# Design review: a minibinder for holo-[acyl-carrier-protein] synthase

A tryptophan on a helix is the most distinctive residue of this site on holo-[acyl-carrier-protein] synthase from Lactobacillales. It shares the surface with phenylalanines, arginines and lysines. All structures and outcomes below are computed predictions, and none has been tested in the laboratory.

Target sequence: MIIGLGSDIVEIGRIKQAVERNPRFVSKVLTADELSVYETFSNDVRWYEYVAGRWAAKEAFSKAYGTGISSHLHFHDIEVANDDQGKPYIRSSKLTDQVHLTISHTAHYATATVIIEAL

Starting binder, 73 residues: DDDVSYADFDHSAPRFTDVHILYLLYQDADPEDKEKIVAELRALIAGSESLHRFLRYLARHYGNDQELLAAFQ

At the start, helix 1 of the binder lies across the target's F25, W55 and F75. Helix 2 faces target R21, helix 3 meets the target's stretch from T67 to H74, and the binder's N-terminal loop reaches target D8, E59 and K63. Each mutant is compared with the parent sequence, meaning the best design up to that point.

## 1. Position 21, valine

Changing I to V at position 21 lowers predicted affinity. In helix 1, the isoleucine rests against the target's R14, F25 and W55. Valine, one carbon shorter, keeps the aromatic contacts but no longer reaches R14, and binder Y6 also loses target I69. The extra length probably helps fill the space between the rings and the arginine, and the parent sequence keeps I21.

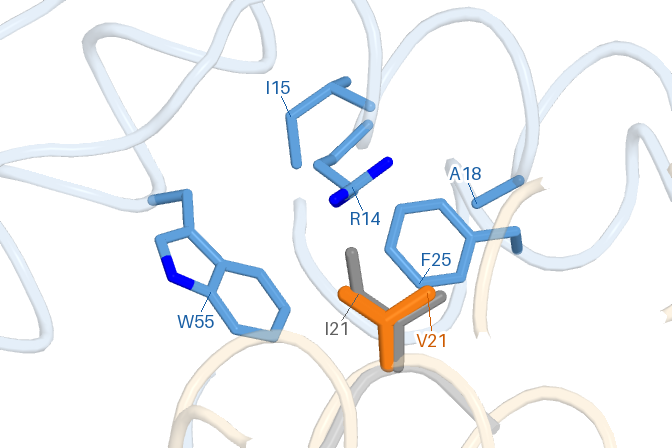
I to V at binder position 21, with the old side chain in gray, the new one in orange, and target R14, I15, A18, F25 and W55 in blue. In every panel, a dashed line is a polar contact in that particular model; some don't hold up in repeat predictions, and the text doesn't count them.

## 2. Position 33, glutamate

With D to E at position 33, the modelled interaction gets stronger. Both acids form a salt bridge from helix 2 to target R21, so the contacts alone do not explain the gain. Glutamate's extra methylene may let it meet the arginine with less strain. E33 is carried forward.

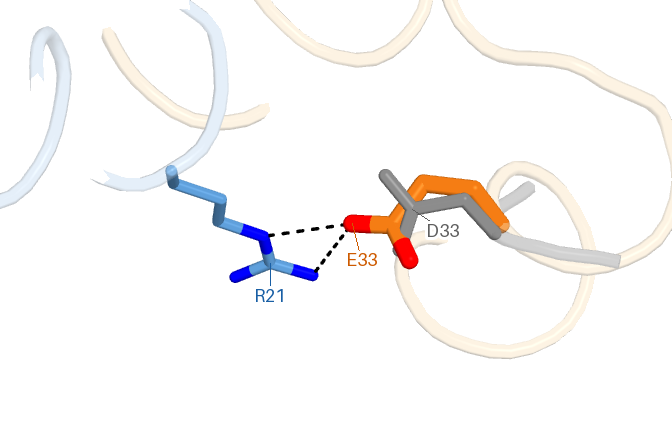
D to E at binder position 33, beside target R21.

## 3. Position 37, aspartate

The edit I to D at position 37 makes the modelled interaction much weaker and is dropped. The isoleucine, in helix 2, only grazes target R21. Aspartate forms a salt bridge with that arginine, but binder E33 loses its own. The mutant thus trades one ion pair for another while giving up a hydrophobic side chain that may support the binder's fold.

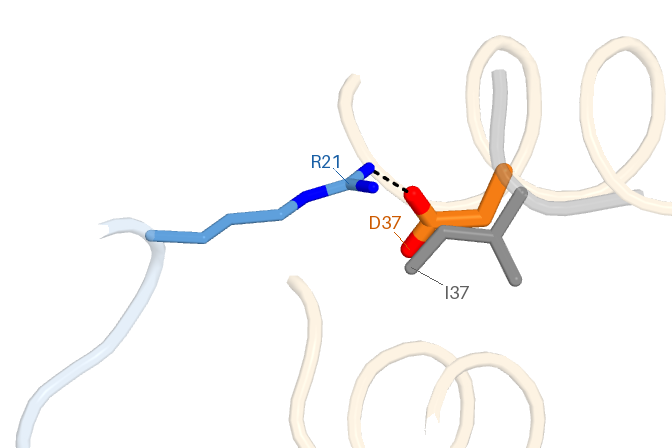
I to D at binder position 37, beside target R21.

## 4. Position 61, glutamate

Predicted affinity is about the same after H to E at position 61. This helix 3 histidine makes only faint contact with target S70 and S71. Glutamate hydrogen-bonds to S71, and their backbones pair as well. Such bonds may do little more than replace bonds to water, and the edit is not kept.

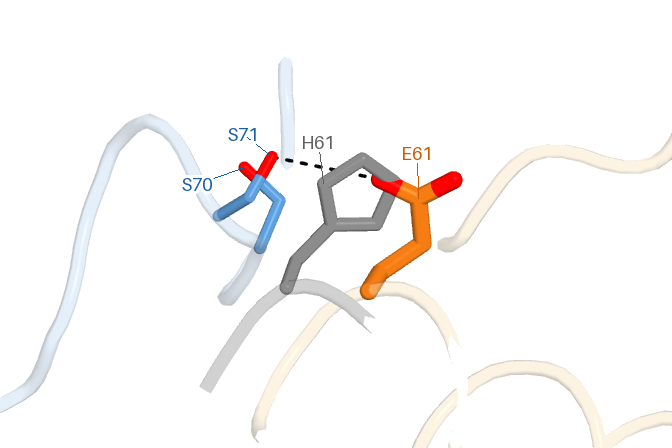
H to E at binder position 61, with target S70 and S71.

## 5. Position 61, phenylalanine

H to F at position 61 leaves the modelled interaction essentially unchanged. The phenyl ring brushes target S71, much as histidine does. Since acidic and aromatic replacements fare alike, this side chain seems to contribute little. H61 stays.

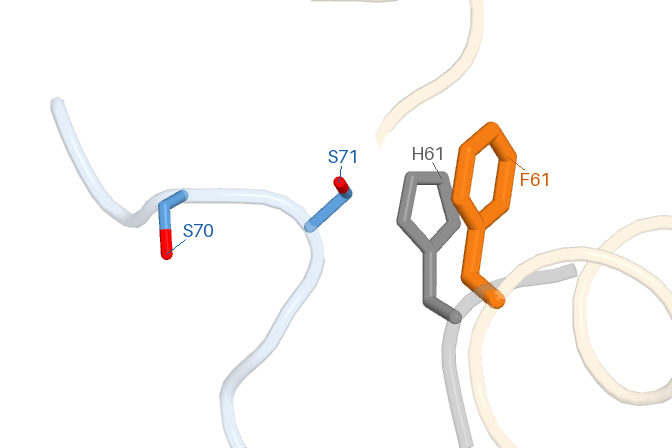
H to F at binder position 61, with target S70 and S71.

## 6. Position 14, glutamine

The mutant with P to Q at position 14 roughly matches the parent sequence in predicted affinity. Near the start of helix 1, glutamine lies against target R14, which proline scarcely reaches. Meanwhile binder S12 loses its hydrogen bond to target K63. These changes may offset each other or may both be minor, and P14 remains.

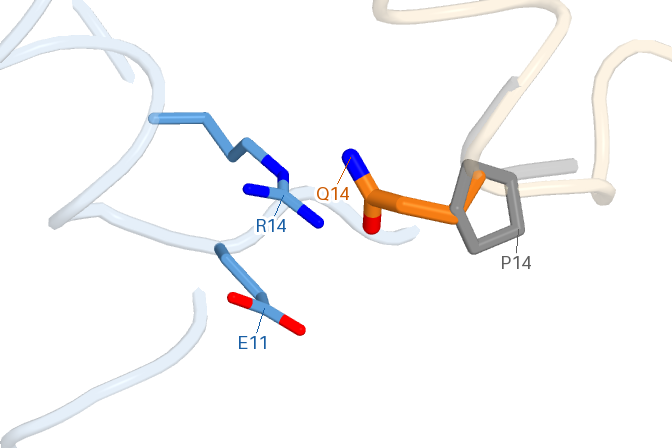
P to Q at binder position 14, near target E11 and R14.

## 7. Position 36, arginine

Changing K to R at position 36 has little effect on the modelled interaction. Either side chain keeps a positive charge on helix 2 and only skims target R21, so the local chemistry hardly changes. A backbone hydrogen bond appears between binder D28 and target R24 without evident benefit. The edit is left behind.

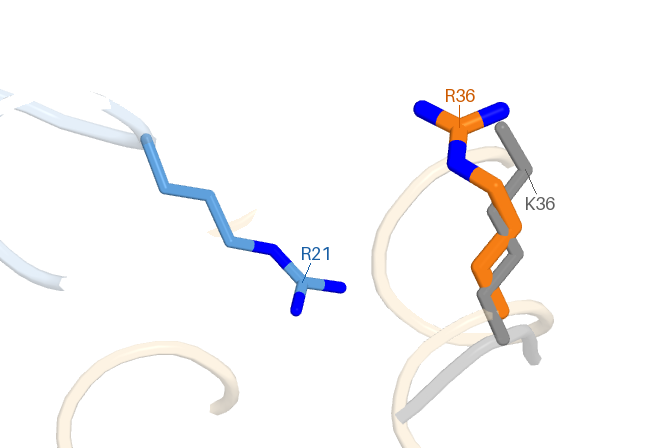
K to R at binder position 36, near target R21.

## 8. Position 33, asparagine

With E to N at position 33, predicted affinity is lower. The neutral amide cannot form the salt bridge to target R21 and finds no lasting partner on the target. Taken together, the variants here suggest that negative charge matters and that the longer acid places it best. E33 is retained.

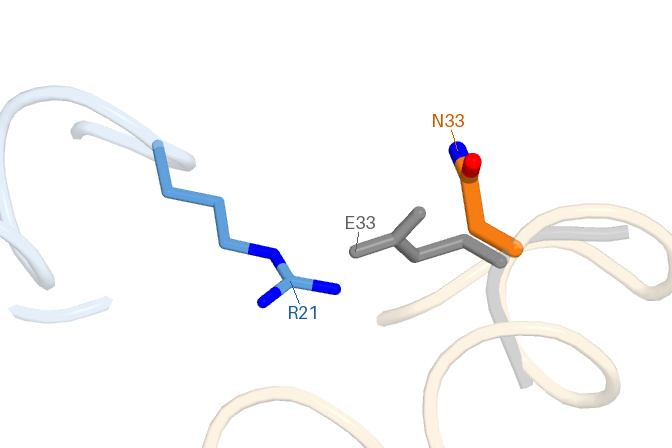
E to N at binder position 33, with target R21.

## 9. Position 57, leucine

The modelled interaction holds about level after Y to L at position 57. In the parent sequence, this helix 3 tyrosine hydrogen-bonds to the backbone of target S71, whereas leucine only lightly touches target I69. Binder H61 now settles against target S70 and S71 and bonds to the S71 backbone, which may compensate. Y57 stays.

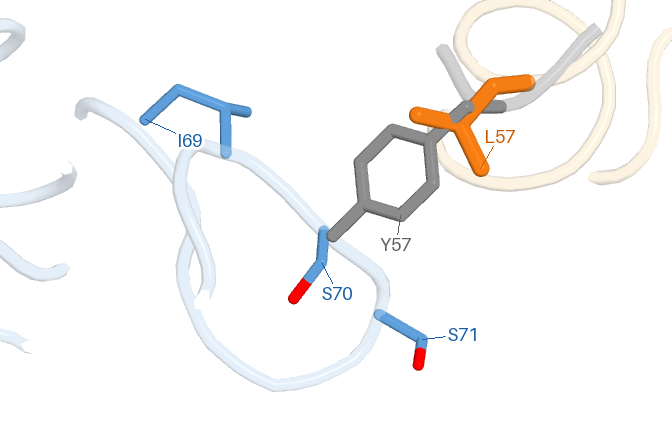
Y to L at binder position 57, alongside target I69, S70 and S71.

## 10. Position 24, glycine

L to G at position 24 gives a much lower predicted affinity. From helix 1, leucine nestles against target F25, K28 and W55, while glycine retains only a trace of contact with K28. Removing the side chain probably leaves the aromatic surface uncovered, and glycine may also loosen the helix. This mutant cannot separate those effects, and it is discarded.

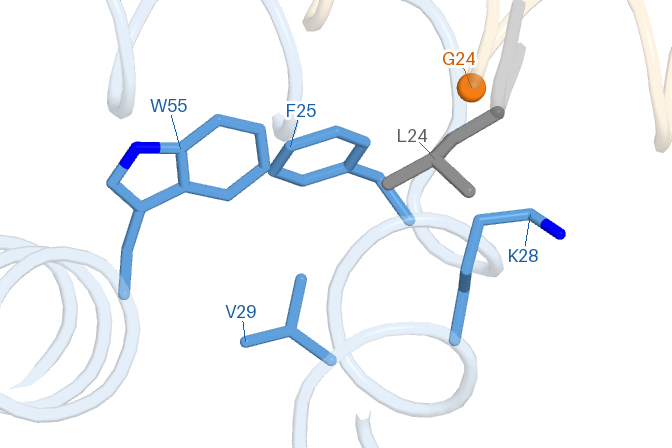
L to G at binder position 24, facing target F25, K28, V29 and W55.

## 11. Position 5, threonine

After S to T at position 5, predicted affinity hardly moves. The serine, in the N-terminal loop, has no consistent target contact. Threonine meets target S70, and binder Y6 comes against target E59. A small added contact from a presumably mobile loop may be worth little, and the parent sequence keeps S5.

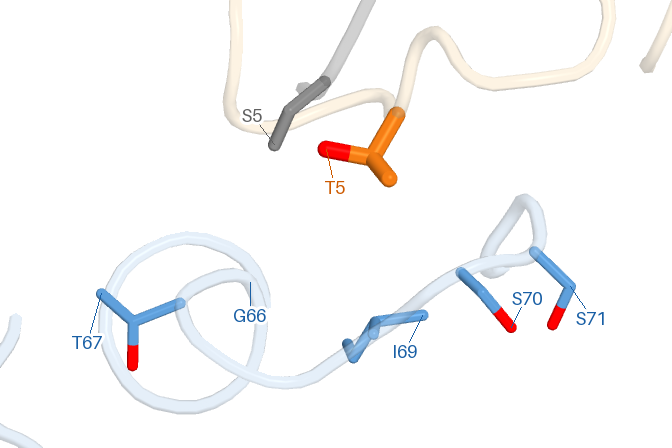
S to T at binder position 5, near target G66, T67, I69, S70 and S71.

## 12. Position 17, tryptophan

The modelled interaction gets much weaker with T to W at position 17. The threonine, in helix 1, sits against target W55. The indole lies instead along target I9, V10, E11 and R14, while binder S12 loses its hydrogen bond to target K63 and binder L24 loses target K28. The bulky ring probably disturbs how the helix seats, despite its broader contact. The edit is dropped.

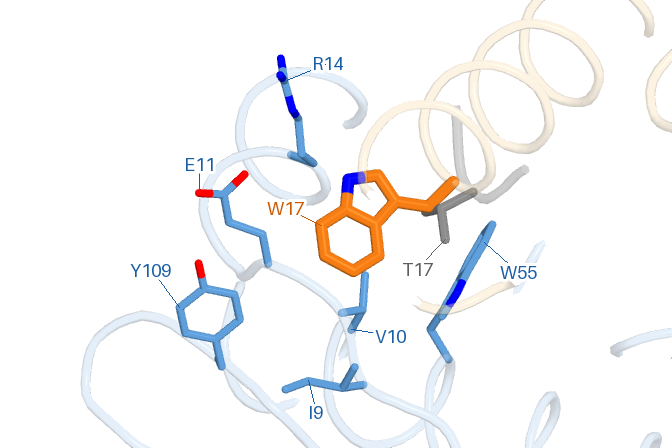
T to W at binder position 17, among target I9, V10, E11, R14 and W55.

## 13. Position 25, alanine

Changing L to A at position 25 lowers predicted affinity sharply. This helix 1 leucine covers target A18, R21 and F25, whereas alanine merely grazes target N22. Binder I21 also loses its contact with target F25. Alanine suits helices well, so lost hydrophobic contact is a likelier cause than a destabilized helix. L25 is retained.

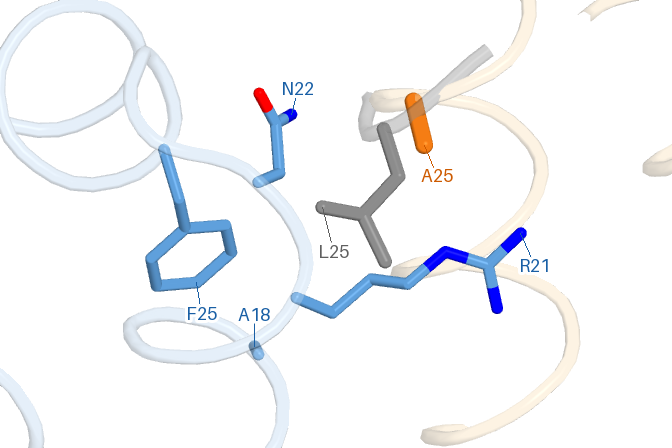
L to A at binder position 25, facing target A18, R21, N22 and F25.

## 14. Position 17, phenylalanine

T to F at position 17 leaves the modelled interaction far weaker and is not kept. Phenylalanine preserves threonine's contact with target W55 and adds target R14 and I15. However, binder I21 loses target R14, binder L24 loses target F25, and the hydrogen bond from binder S12 to target K63 disappears. As with tryptophan, a large ring appears to gain contacts at its neighbors' expense.

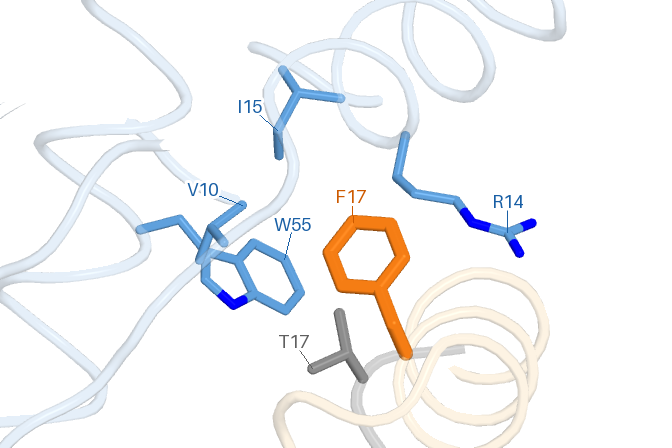
T to F at binder position 17, among target V10, R14, I15 and W55.

## 15. Position 17, valine

With T to V at position 17, predicted affinity is higher. Valine leans on target R14 where threonine meets target W55, and binder Y6 gains target F75. Binder H20 and Q27 lose hydrogen bonds to target E59 and K28, respectively, and binder L25 loses target A18, so the contacts give no simple explanation. Replacing a hydroxyl with a methyl plausibly suits the nonpolar surroundings without the crowding of a ring. V17 joins the parent sequence.

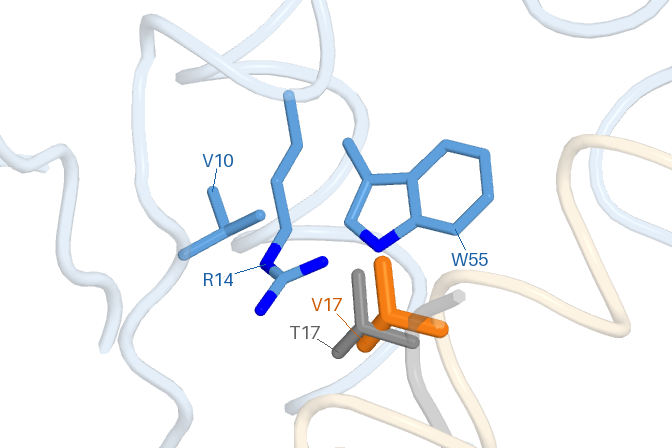
T to V at binder position 17, with target V10, R14 and W55.

## 16. Position 28, valine

The edit D to V at position 28 strengthens the modelled interaction. Toward the end of helix 1, aspartate lies against target R24 and K28. Valine keeps those contacts, adds target N22, and makes backbone hydrogen bonds to N22 and R24. Although an acid looks natural beside basic residues, their long nonpolar stems may favor valine, allowing the backbone to settle closer. V28 is carried forward.

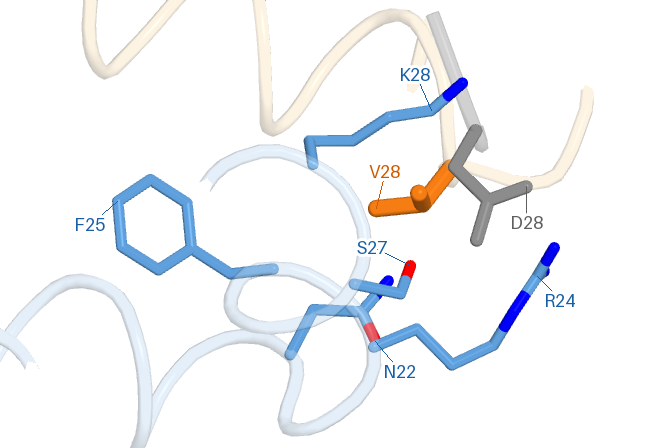
D to V at binder position 28, beside target N22, R24, F25, S27 and K28.

## 17. Position 62, valine

Y to V at position 62 leaves predicted affinity about where it is. The helix 3 tyrosine skims target L73, H74 and F75, while valine rests on target I69. The binder's N-terminal loop also exchanges contacts, with Y6 gaining target E59, G68 and I69 but losing S62. The rearrangement brings no clear advantage, so Y62 stays.

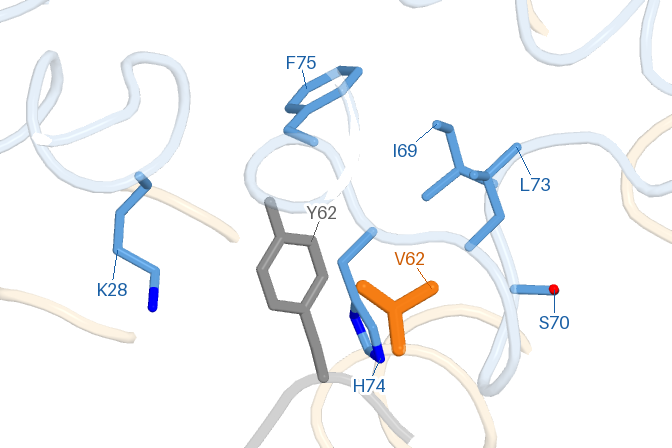
Y to V at binder position 62, near target I69, L73, H74 and F75.

## The resulting design

The best design combines D to E at position 33, T to V at position 17 and D to V at position 28. Its predicted affinity is much higher than that of the starting binder, and its interface is modelled with confidence.

Final sequence: DDDVSYADFDHSAPRFVDVHILYLLYQVADPEEKEKIVAELRALIAGSESLHRFLRYLARHYGNDQELLAAFQ

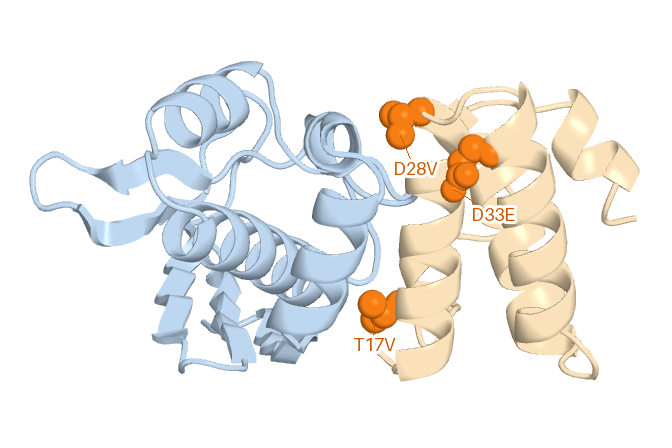
The whole final complex, with the target in pale blue, the binder in pale orange, and the side chains that differ from the start as orange spheres.

## What this target wants from a binder

The predictions favor a helix that covers target F25 and W55 with well-fitted aliphatic side chains. Binder I21, L24 and L25 carry this core, and shortening any of them lowers predicted affinity. On either side, valine is favored: at position 17, which lies against target W55 in the final model, and at position 28, against target N22, R24 and K28.

Around the core, the predictions favor an acid at binder position 33, preferably glutamate, paired with target R21. The final model also has salt bridges from binder E40 to target R21 and from binder D18 to target R14, with binder H20 against target W55 and F75, though no edit tests these positions. Binder positions 5, 14, 36, 57, 61 and 62 tolerate the replacements tried without benefiting from them.

The predictions argue against aromatic rings at position 17, smaller side chains at 21, 24 and 25, loss of the charge at 33, and aspartate in place of isoleucine at 37. They favor keeping the hydrophobic face of helix 1 filled but uncrowded, with its neighboring salt bridges intact.